# Designing a minibinder for a DUF4387 domain-containing protein

The target is a DUF4387 domain-containing protein from Sphingomonadaceae.

Target sequence: MPIRLGDLAPGLKCRNAGASWLTFDIPFSTLEDLELVIRSGAINERMIAEIYGVPFEHVSIYVYKPAVAIKVTLPRASAAGGVDESDFDGAQQFAPLLDVEIA

Starting binder: QKLTAEDFKEGIEELMELADEPFDVDDLLWFAKRSYQILAEQLKGKGDEEIKKLAKLFKKFLKKLEKLRKKQQ

Predicted structure:
């Protein structure tokens, strides 16, 4: 069975970062799992940009080893102050990342 | 396998140098708290003196971040 990112990082969450940015925190249980994901190349700027429809040069991926975690940031699709009752925003924000295949 | 003292030192230095988005105070707190928990788990056994010093530094840094967060709220 293929390993999925959500299997290795079940605590994966997204949140607003200021008014303009969306961030994803991807915590792993062990350094081994973190390094496996890094070596696989499965998390990269191009795939994130394609999934979320943003320019790849605006995607930031930061590996923070002391927290055994990866942080991904990208521009928000809609402003934080907007009164939109889109029932996709919550589920679409982090759900596509859960199914990313890790080698 | 385990994070080294240098890993934690570099991590603290990175967090202290962050000023721009996408890292606001809440993000810094998340990384710092998680790092401290991991460091504390490594110290339950025998930690060396360098790691013990880093744990104290992390704790002081966390207190500063908590104060900064309260001022922004």

All structures and binding outcomes here are computed predictions, not measurements.

## Design 1: E14D

What does shortening the acidic side chain at binder position 14 do?

Prediction: E14D is computed to be neutral, so the running best remains the starting binder. Glu14, in helix 1, hydrogen-bonds to and rests against target Tyr62, whereas aspartate only grazes target Tyr64. The Tyr62 contact appears dispensable here.

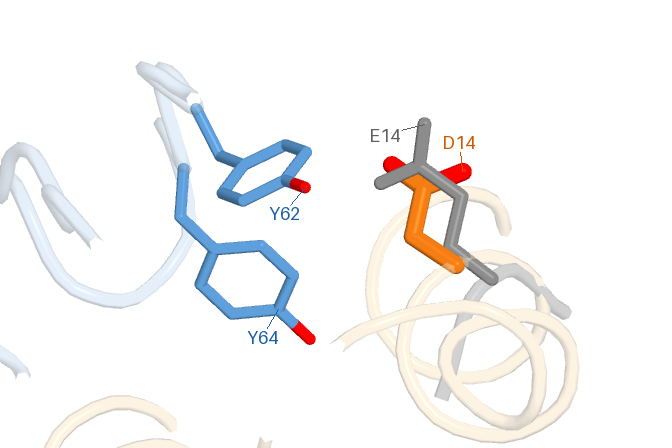
E14D near target Tyr62 and Tyr64, with the old side chain gray, the new one orange and target residues blue. The close-ups each come from a single predicted structure, whose polar contacts are dashed; the text counts only contacts that most of the models share.

## Design 2: Q1S

How does serine fare at the binder's N-terminus?

Prediction: Q1S is predicted to boost binding and joins the running best. Gln1 only brushes target Leu31, while Ser1 makes a backbone hydrogen bond to target Glu32. The smaller residue may let the terminus settle closer, although binder Ser35 loses its hydrogen bond to the target Pro66 backbone.

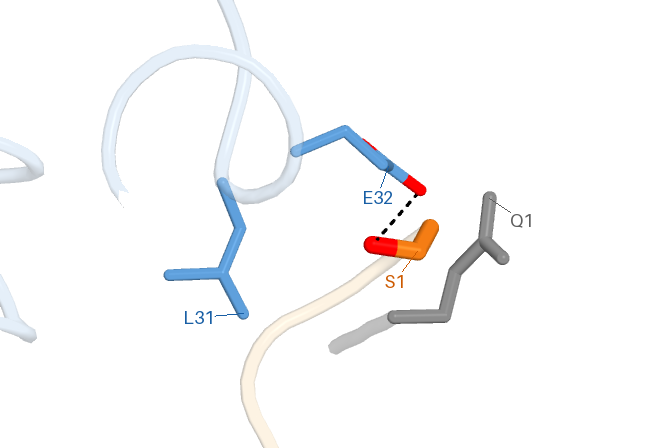
Q1S with target Leu31 and Glu32.

## Design 3: F58Y

What does an added hydroxyl do in helix 3?

Prediction: The calculation favors F58Y, which is carried forward. Phe58 lightly touches target Tyr64, and tyrosine also skims target Pro66. A hydroxyl may suit this interface edge, but such faint contacts explain little.

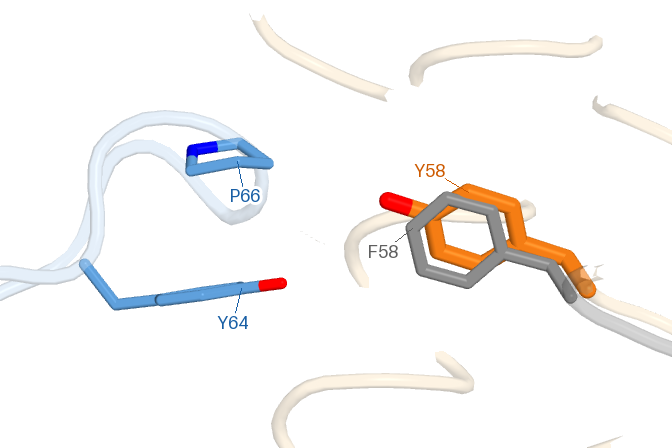
F58Y with target Tyr64 and Pro66.

## Design 4: W30N

What happens when asparagine replaces the tryptophan in helix 2?

Prediction: W30N is predicted to destabilize the complex severely and is dropped. Trp30 lies across target Asp25, Pro27 and Ala69; with asparagine, the binder cannot be placed reliably. A small polar group probably cannot replace the broad ring covering these strand residues.

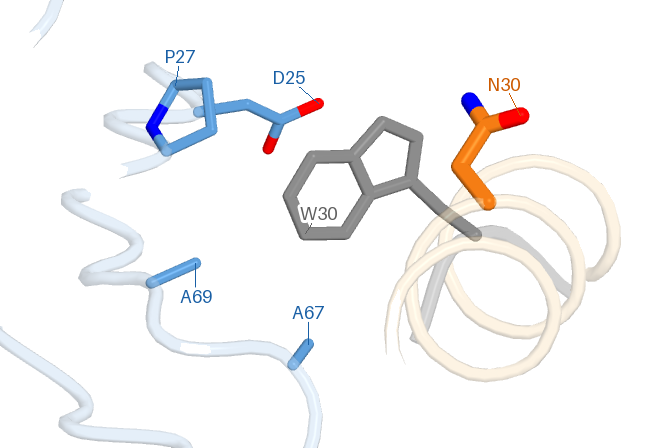
W30N with target Asp25, Pro27, Ala67 and Ala69.

## Design 5: F31L

How does leucine compare with phenylalanine at binder position 31?

Prediction: F31L is computed to be strongly favorable and enters the running best. Both side chains reach from helix 2 to target Tyr62, Tyr64 and Lys71, so the contacts alone do not explain the gain. A smaller, branched hydrophobe may fit more comfortably among them.

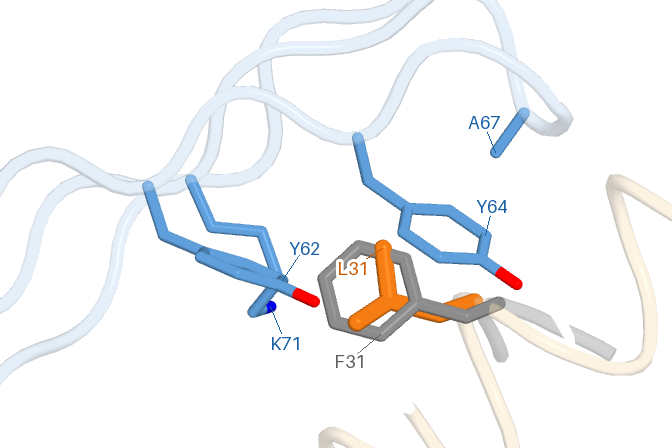
F31L with target Tyr62, Tyr64, Ala67 and Lys71.

## Design 6: L43M

What does exchanging hydrophobes late in helix 2 do?

Prediction: L43M leaves predicted binding about the same and is not kept. Neither side chain contacts the target consistently, and methionine preserves the position's nonpolar character.

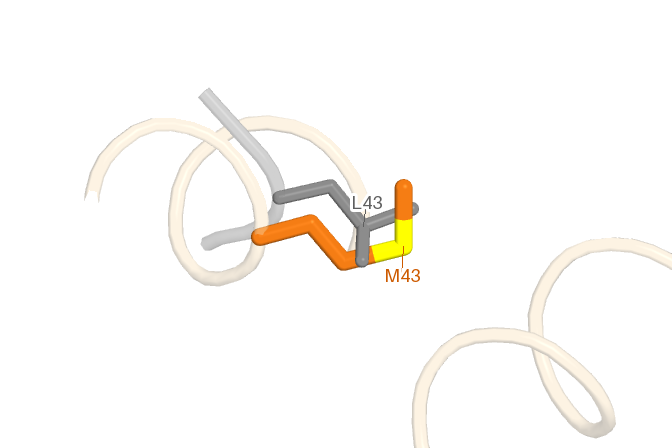
L43M, with no target residue close enough to draw.

## Design 7: G45R

What follows from placing arginine in the loop after helix 2?

Prediction: The calculation is indifferent to G45R, so glycine stays. Neither residue engages the target steadily. Binder Trp30 loses a contact with target Lys71 at no evident cost.

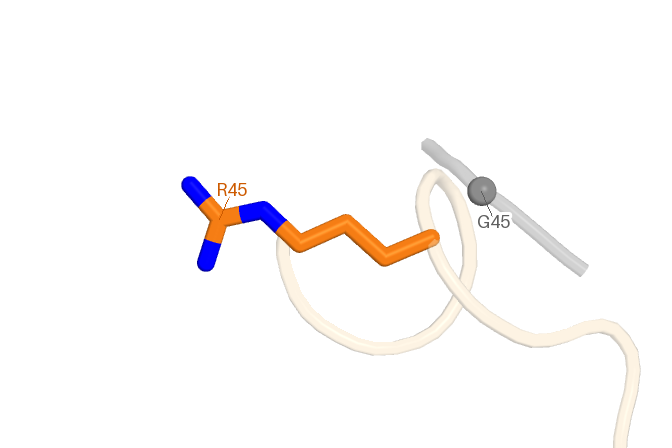
G45R, with no target residue close enough to draw.

## Design 8: D7E, S35G, L57E

How does the binder respond to one mutation in each helix?

Prediction: Together, D7E, S35G and L57E are computed to be unfavorable and are discarded. Asp7 forms a salt bridge with target Lys65, whereas Glu7 merely grazes target Pro66. Ser35 rests on that proline and hydrogen-bonds to the target Ala67 backbone; glycine hardly reaches either. Position 57 stays off the interface, and binder Ser1 loses a hydrogen bond it had been making to target Glu35. The lost polar contacts may matter, but no single mutation can be blamed.

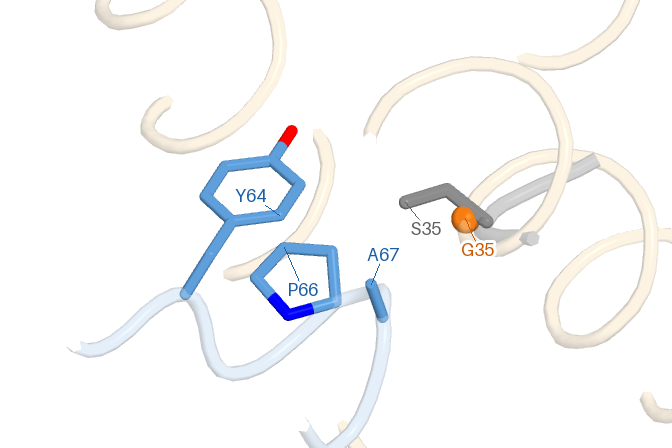
S35G with target Tyr64, Pro66 and Ala67.

## Design 9: K2M

What does removing a charge near the binder's N-terminus do?

Prediction: K2M is computed to be neutral, and the running best stands. Lysine and methionine each just brush target Leu31, probably too lightly for their chemistry to matter.

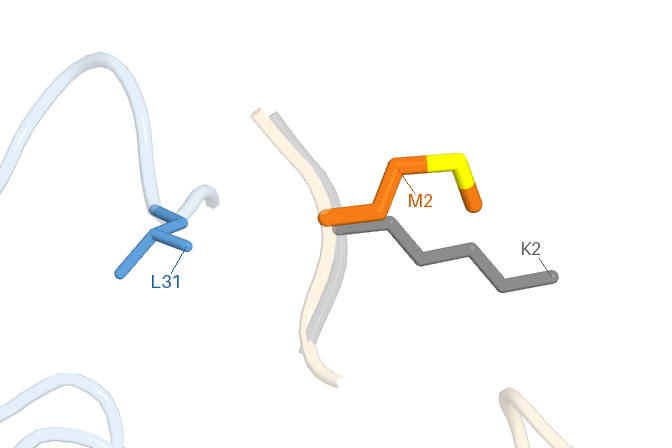
K2M with target Leu31.

## Design 10: S35V

How does valine compare with serine at binder position 35?

Prediction: S35V is predicted to diminish binding, so serine stays. Valine sits against target Pro66 and Ala67 but cannot supply serine's hydrogen bond to the Ala67 backbone. Other contacts shift both ways, with binder Leu31 leaving target Tyr62 and binder Arg34 bonding to the target Val68 backbone. A small hydrogen-bond donor seems better suited here.

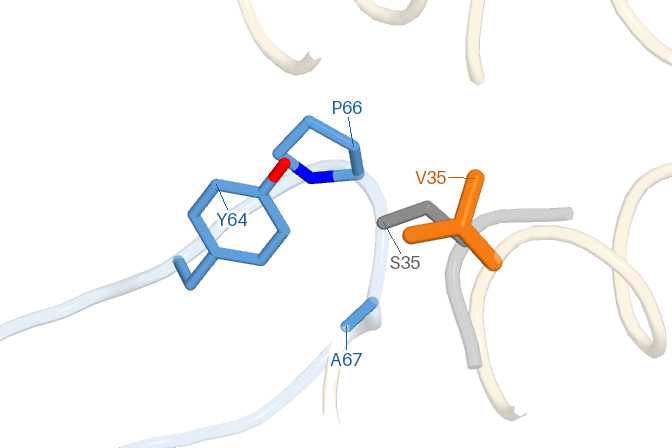
S35V with target Tyr64, Pro66 and Ala67.

## Design 11: L3Y

What does an aromatic ring do in the binder's N-terminal loop?

Prediction: The calculation strongly disfavors L3Y, and it is set aside. Leu3 nestles against target Leu31, Lys65 and Pro66. Tyrosine keeps these partners, adds target Val68 and hydrogen-bonds to the Lys65 backbone. However, binder Asp7 loses its salt bridge to Lys65, and binder Ser1 its bond to target Glu35. The ring may gain its contacts by displacing more useful ones.

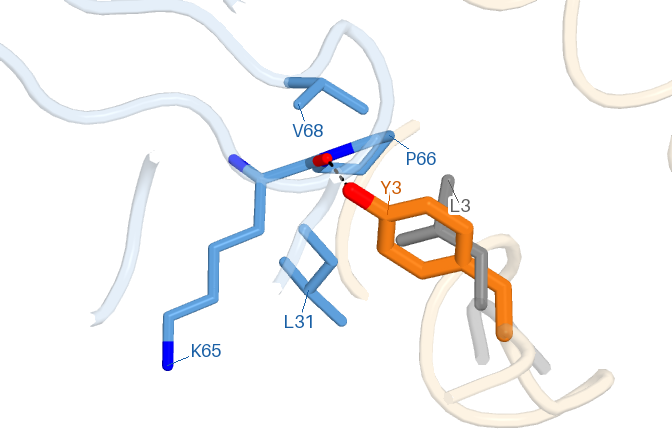
L3Y with target Leu31, Lys65, Pro66 and Val68.

## Design 12: L18K, A19M, K71A

What comes of changing two helix 1 residues and one in helix 3?

Prediction: L18K, A19M and K71A are jointly predicted to stabilize the complex, and all join the running best. Lys18 lies against target Tyr62 as leucine did, plausibly through its hydrocarbon stem. Binder positions 19 and 71 have no lasting target contact before or after, and binder Trp30 leaves target Lys71. These contacts neither explain the gain nor single out a mutation.

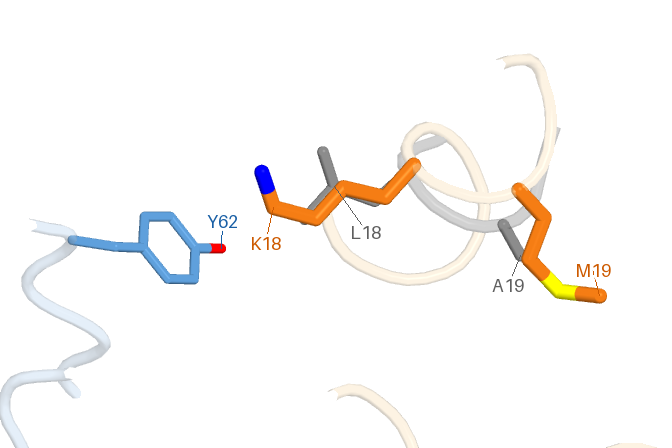
L18K and A19M with target Tyr62.

## Design 13: F23L

What does leucine do in the loop between helices 1 and 2?

Prediction: F23L is computed to be unfavorable and is not retained. Neither residue holds a steady target contact in this comparison, leaving the cause unclear. The ring may support the binder's own loop.

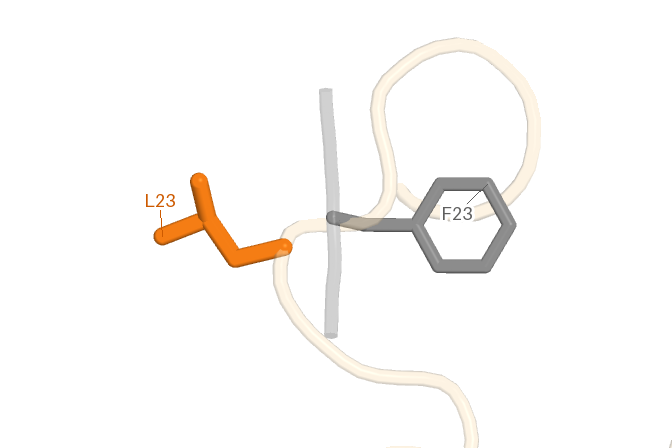
F23L, with no target residue close enough to draw.

## Design 14: L15W, K18R, D24E

How do larger side chains fare in helix 1 and the following loop?

Prediction: The calculation disfavors L15W, K18R and D24E together, so none is kept. Trp15 adds target Pro66 to leucine's Tyr64 contact, but Arg18 leaves target Tyr62 and only skims Tyr64. Glu24 lacks aspartate's salt bridge to target Arg15. Binder Gly11 and Glu14 also lose their hydrogen bonds to the two tyrosines. Helix 1 may have shifted, outweighing new backbone bonds from binder Arg34 and Ser35.

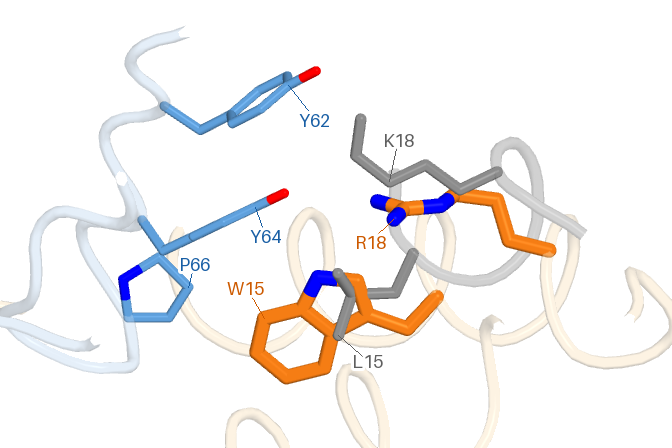
L15W and K18R with target Tyr62, Tyr64 and Pro66.

## Design 15: D20G

What is the effect of glycine at the end of helix 1?

Prediction: D20G is predicted to destabilize the complex and is dropped. Neither residue contacts the target steadily. Elsewhere, binder Leu15 and Phe23 gain contact with target Tyr62, while binder Leu3 and Asp7 lose target Lys65, salt bridge included. Glycine's flexibility may loosen the helix and alter its seating.

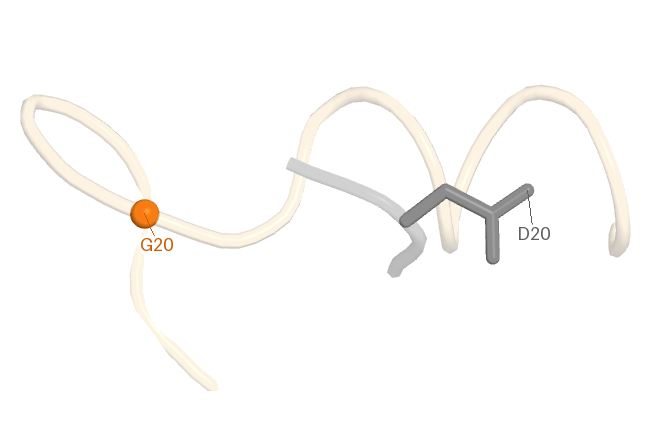
D20G, with the old binder laid onto the new pose and no target residue close enough to draw.

## Design 16: R34E, S35T, Y58E

What happens with two new glutamates and a threonine?

Prediction: Combined, R34E, S35T and Y58E are predicted to diminish binding sharply and are discarded. Arg34 had rested on target Pro27 and Ala67 and hydrogen-bonded to the backbones of target Phe28 and Ala67. Ser35 also bonded to Ala67, while Tyr58 grazed target Tyr64 and Pro66. No dependable binding arrangement emerges now. Glutamate cannot donate arginine's hydrogen bonds, a plausible cause, though not an isolated one.

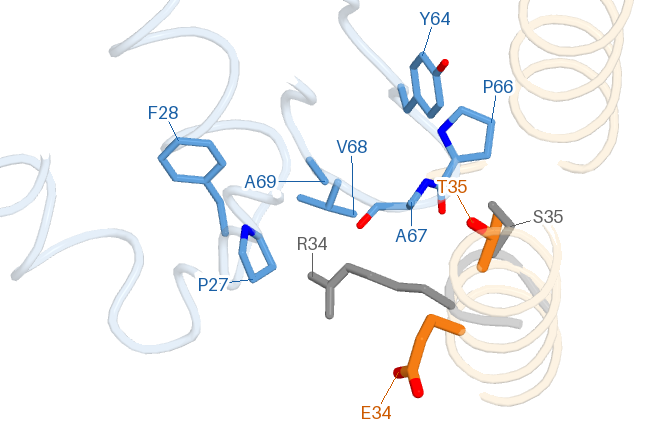
S35T and R34E with target Pro27, Phe28, Tyr64 and Pro66 through Ala69.

## Design 17: K18W

How does tryptophan fare at binder position 18?

Prediction: K18W makes little difference to predicted binding, so lysine stays. The side chain switches from target Tyr62 to Tyr64. Binder Glu14 loses Tyr62, while binder Pro22 and Phe23 gain it, and these exchanges may roughly cancel.

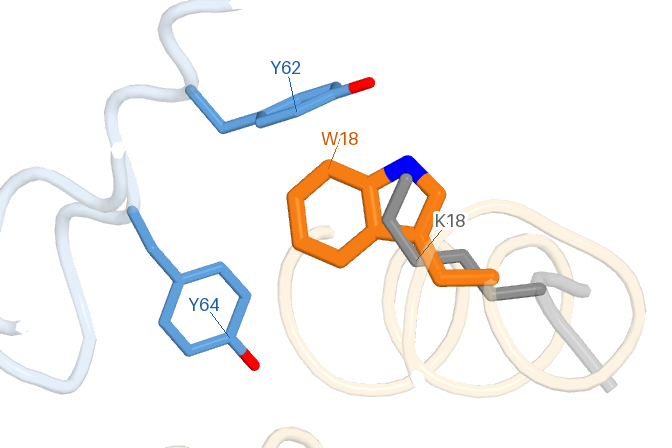
K18W with target Tyr62 and Tyr64.

## Design 18: L15G, K18F, S35D

What follows from altering two tyrosine-facing positions along with Ser35?

Prediction: L15G, K18F and S35D together are computed to be highly unfavorable, leaving the running best unchanged. Leu15 had covered target Tyr64, Lys18 had met target Tyr62, and Ser35 had bonded to the target Ala67 backbone. The new binder's placement is uncertain. Glycine removes a hydrophobic side chain and aspartate may put charge near a backbone carbonyl, but their effects cannot be separated.

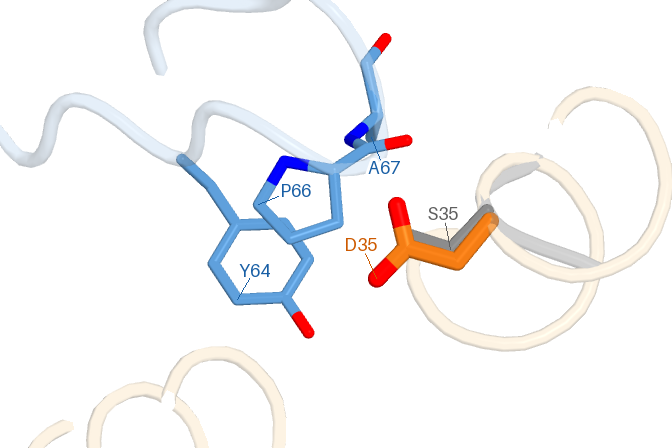
S35D, laid onto the earlier design's pose, with target Tyr64, Pro66 and Ala67.

## Design 19: G11K, R34E, S35K

How does the binder respond to two lysines and a glutamate?

Prediction: The calculation heavily disfavors G11K, R34E and S35K as a set, and none is kept. Gly11 had hydrogen-bonded through its backbone to target Tyr64, while Arg34 and Ser35 had bonded to the target Ala67 backbone. No trustworthy complex is predicted. Long lysines may crowd these close approaches, and glutamate lacks arginine's donors; any of the three could be responsible.

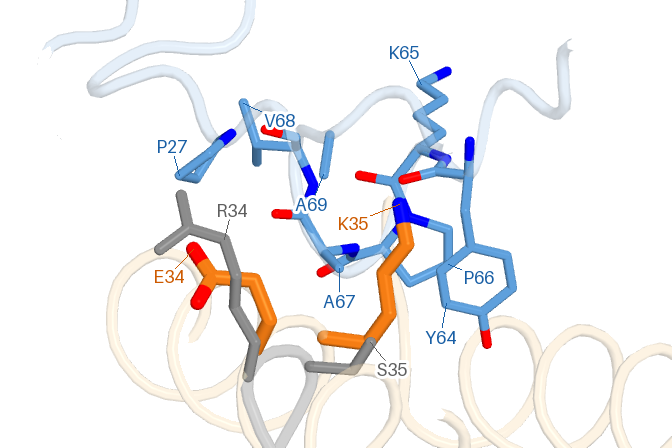
R34E and S35K, laid onto the earlier design's pose, with target Pro27 and Tyr64 through Ala69.

## The overall best design

Design 12 is the overall best, carrying Q1S, L18K, A19M, F31L, F58Y and K71A. It is predicted to bind far better than the starting binder, with a confidently modelled interface.

Final sequence: SKLTAEDFKEGIEELMEKMDEPFDVDDLLWLAKRSYQILAEQLKGKGDEEIKKLAKLYKKFLKKLEKLRKAQQ

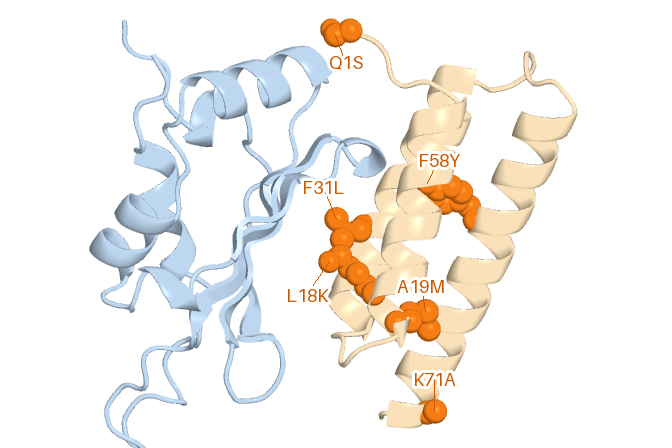
The final complex, with the target pale blue, the binder pale orange and side chains that differ from the start as orange spheres.

## What this target wants from a binder

The predictions favor a helix 2 with a broad ring at binder position 30, covering target Asp25, Pro27 and Ala69, and leucine at 31, against target Tyr62, Tyr64 and Lys71. They favor small, polar Ser35 bonding to the target backbone. Arg34 probably helps likewise, though it was never changed alone.

Nearer the binder's N-terminus, they favor Ser1, compact Leu3 and an Asp7 salt bridge to target Lys65, which is lost in several designs predicted to bind less well. Binder Gly11 and Leu15 meet target Tyr64, Asp24 pairs with target Arg15, and Asp27 with target Arg15 and Lys71, but none was tested singly. Tyrosine is preferred at binder position 58, while 2, 14, 18, 43 and 45 tolerate the single mutations tried.

The calculations argue against a small polar residue at binder position 30, bulk at 3 and valine at 35. They also disfavor glycine at 20 and leucine at 23, even though neither steadily touches the target.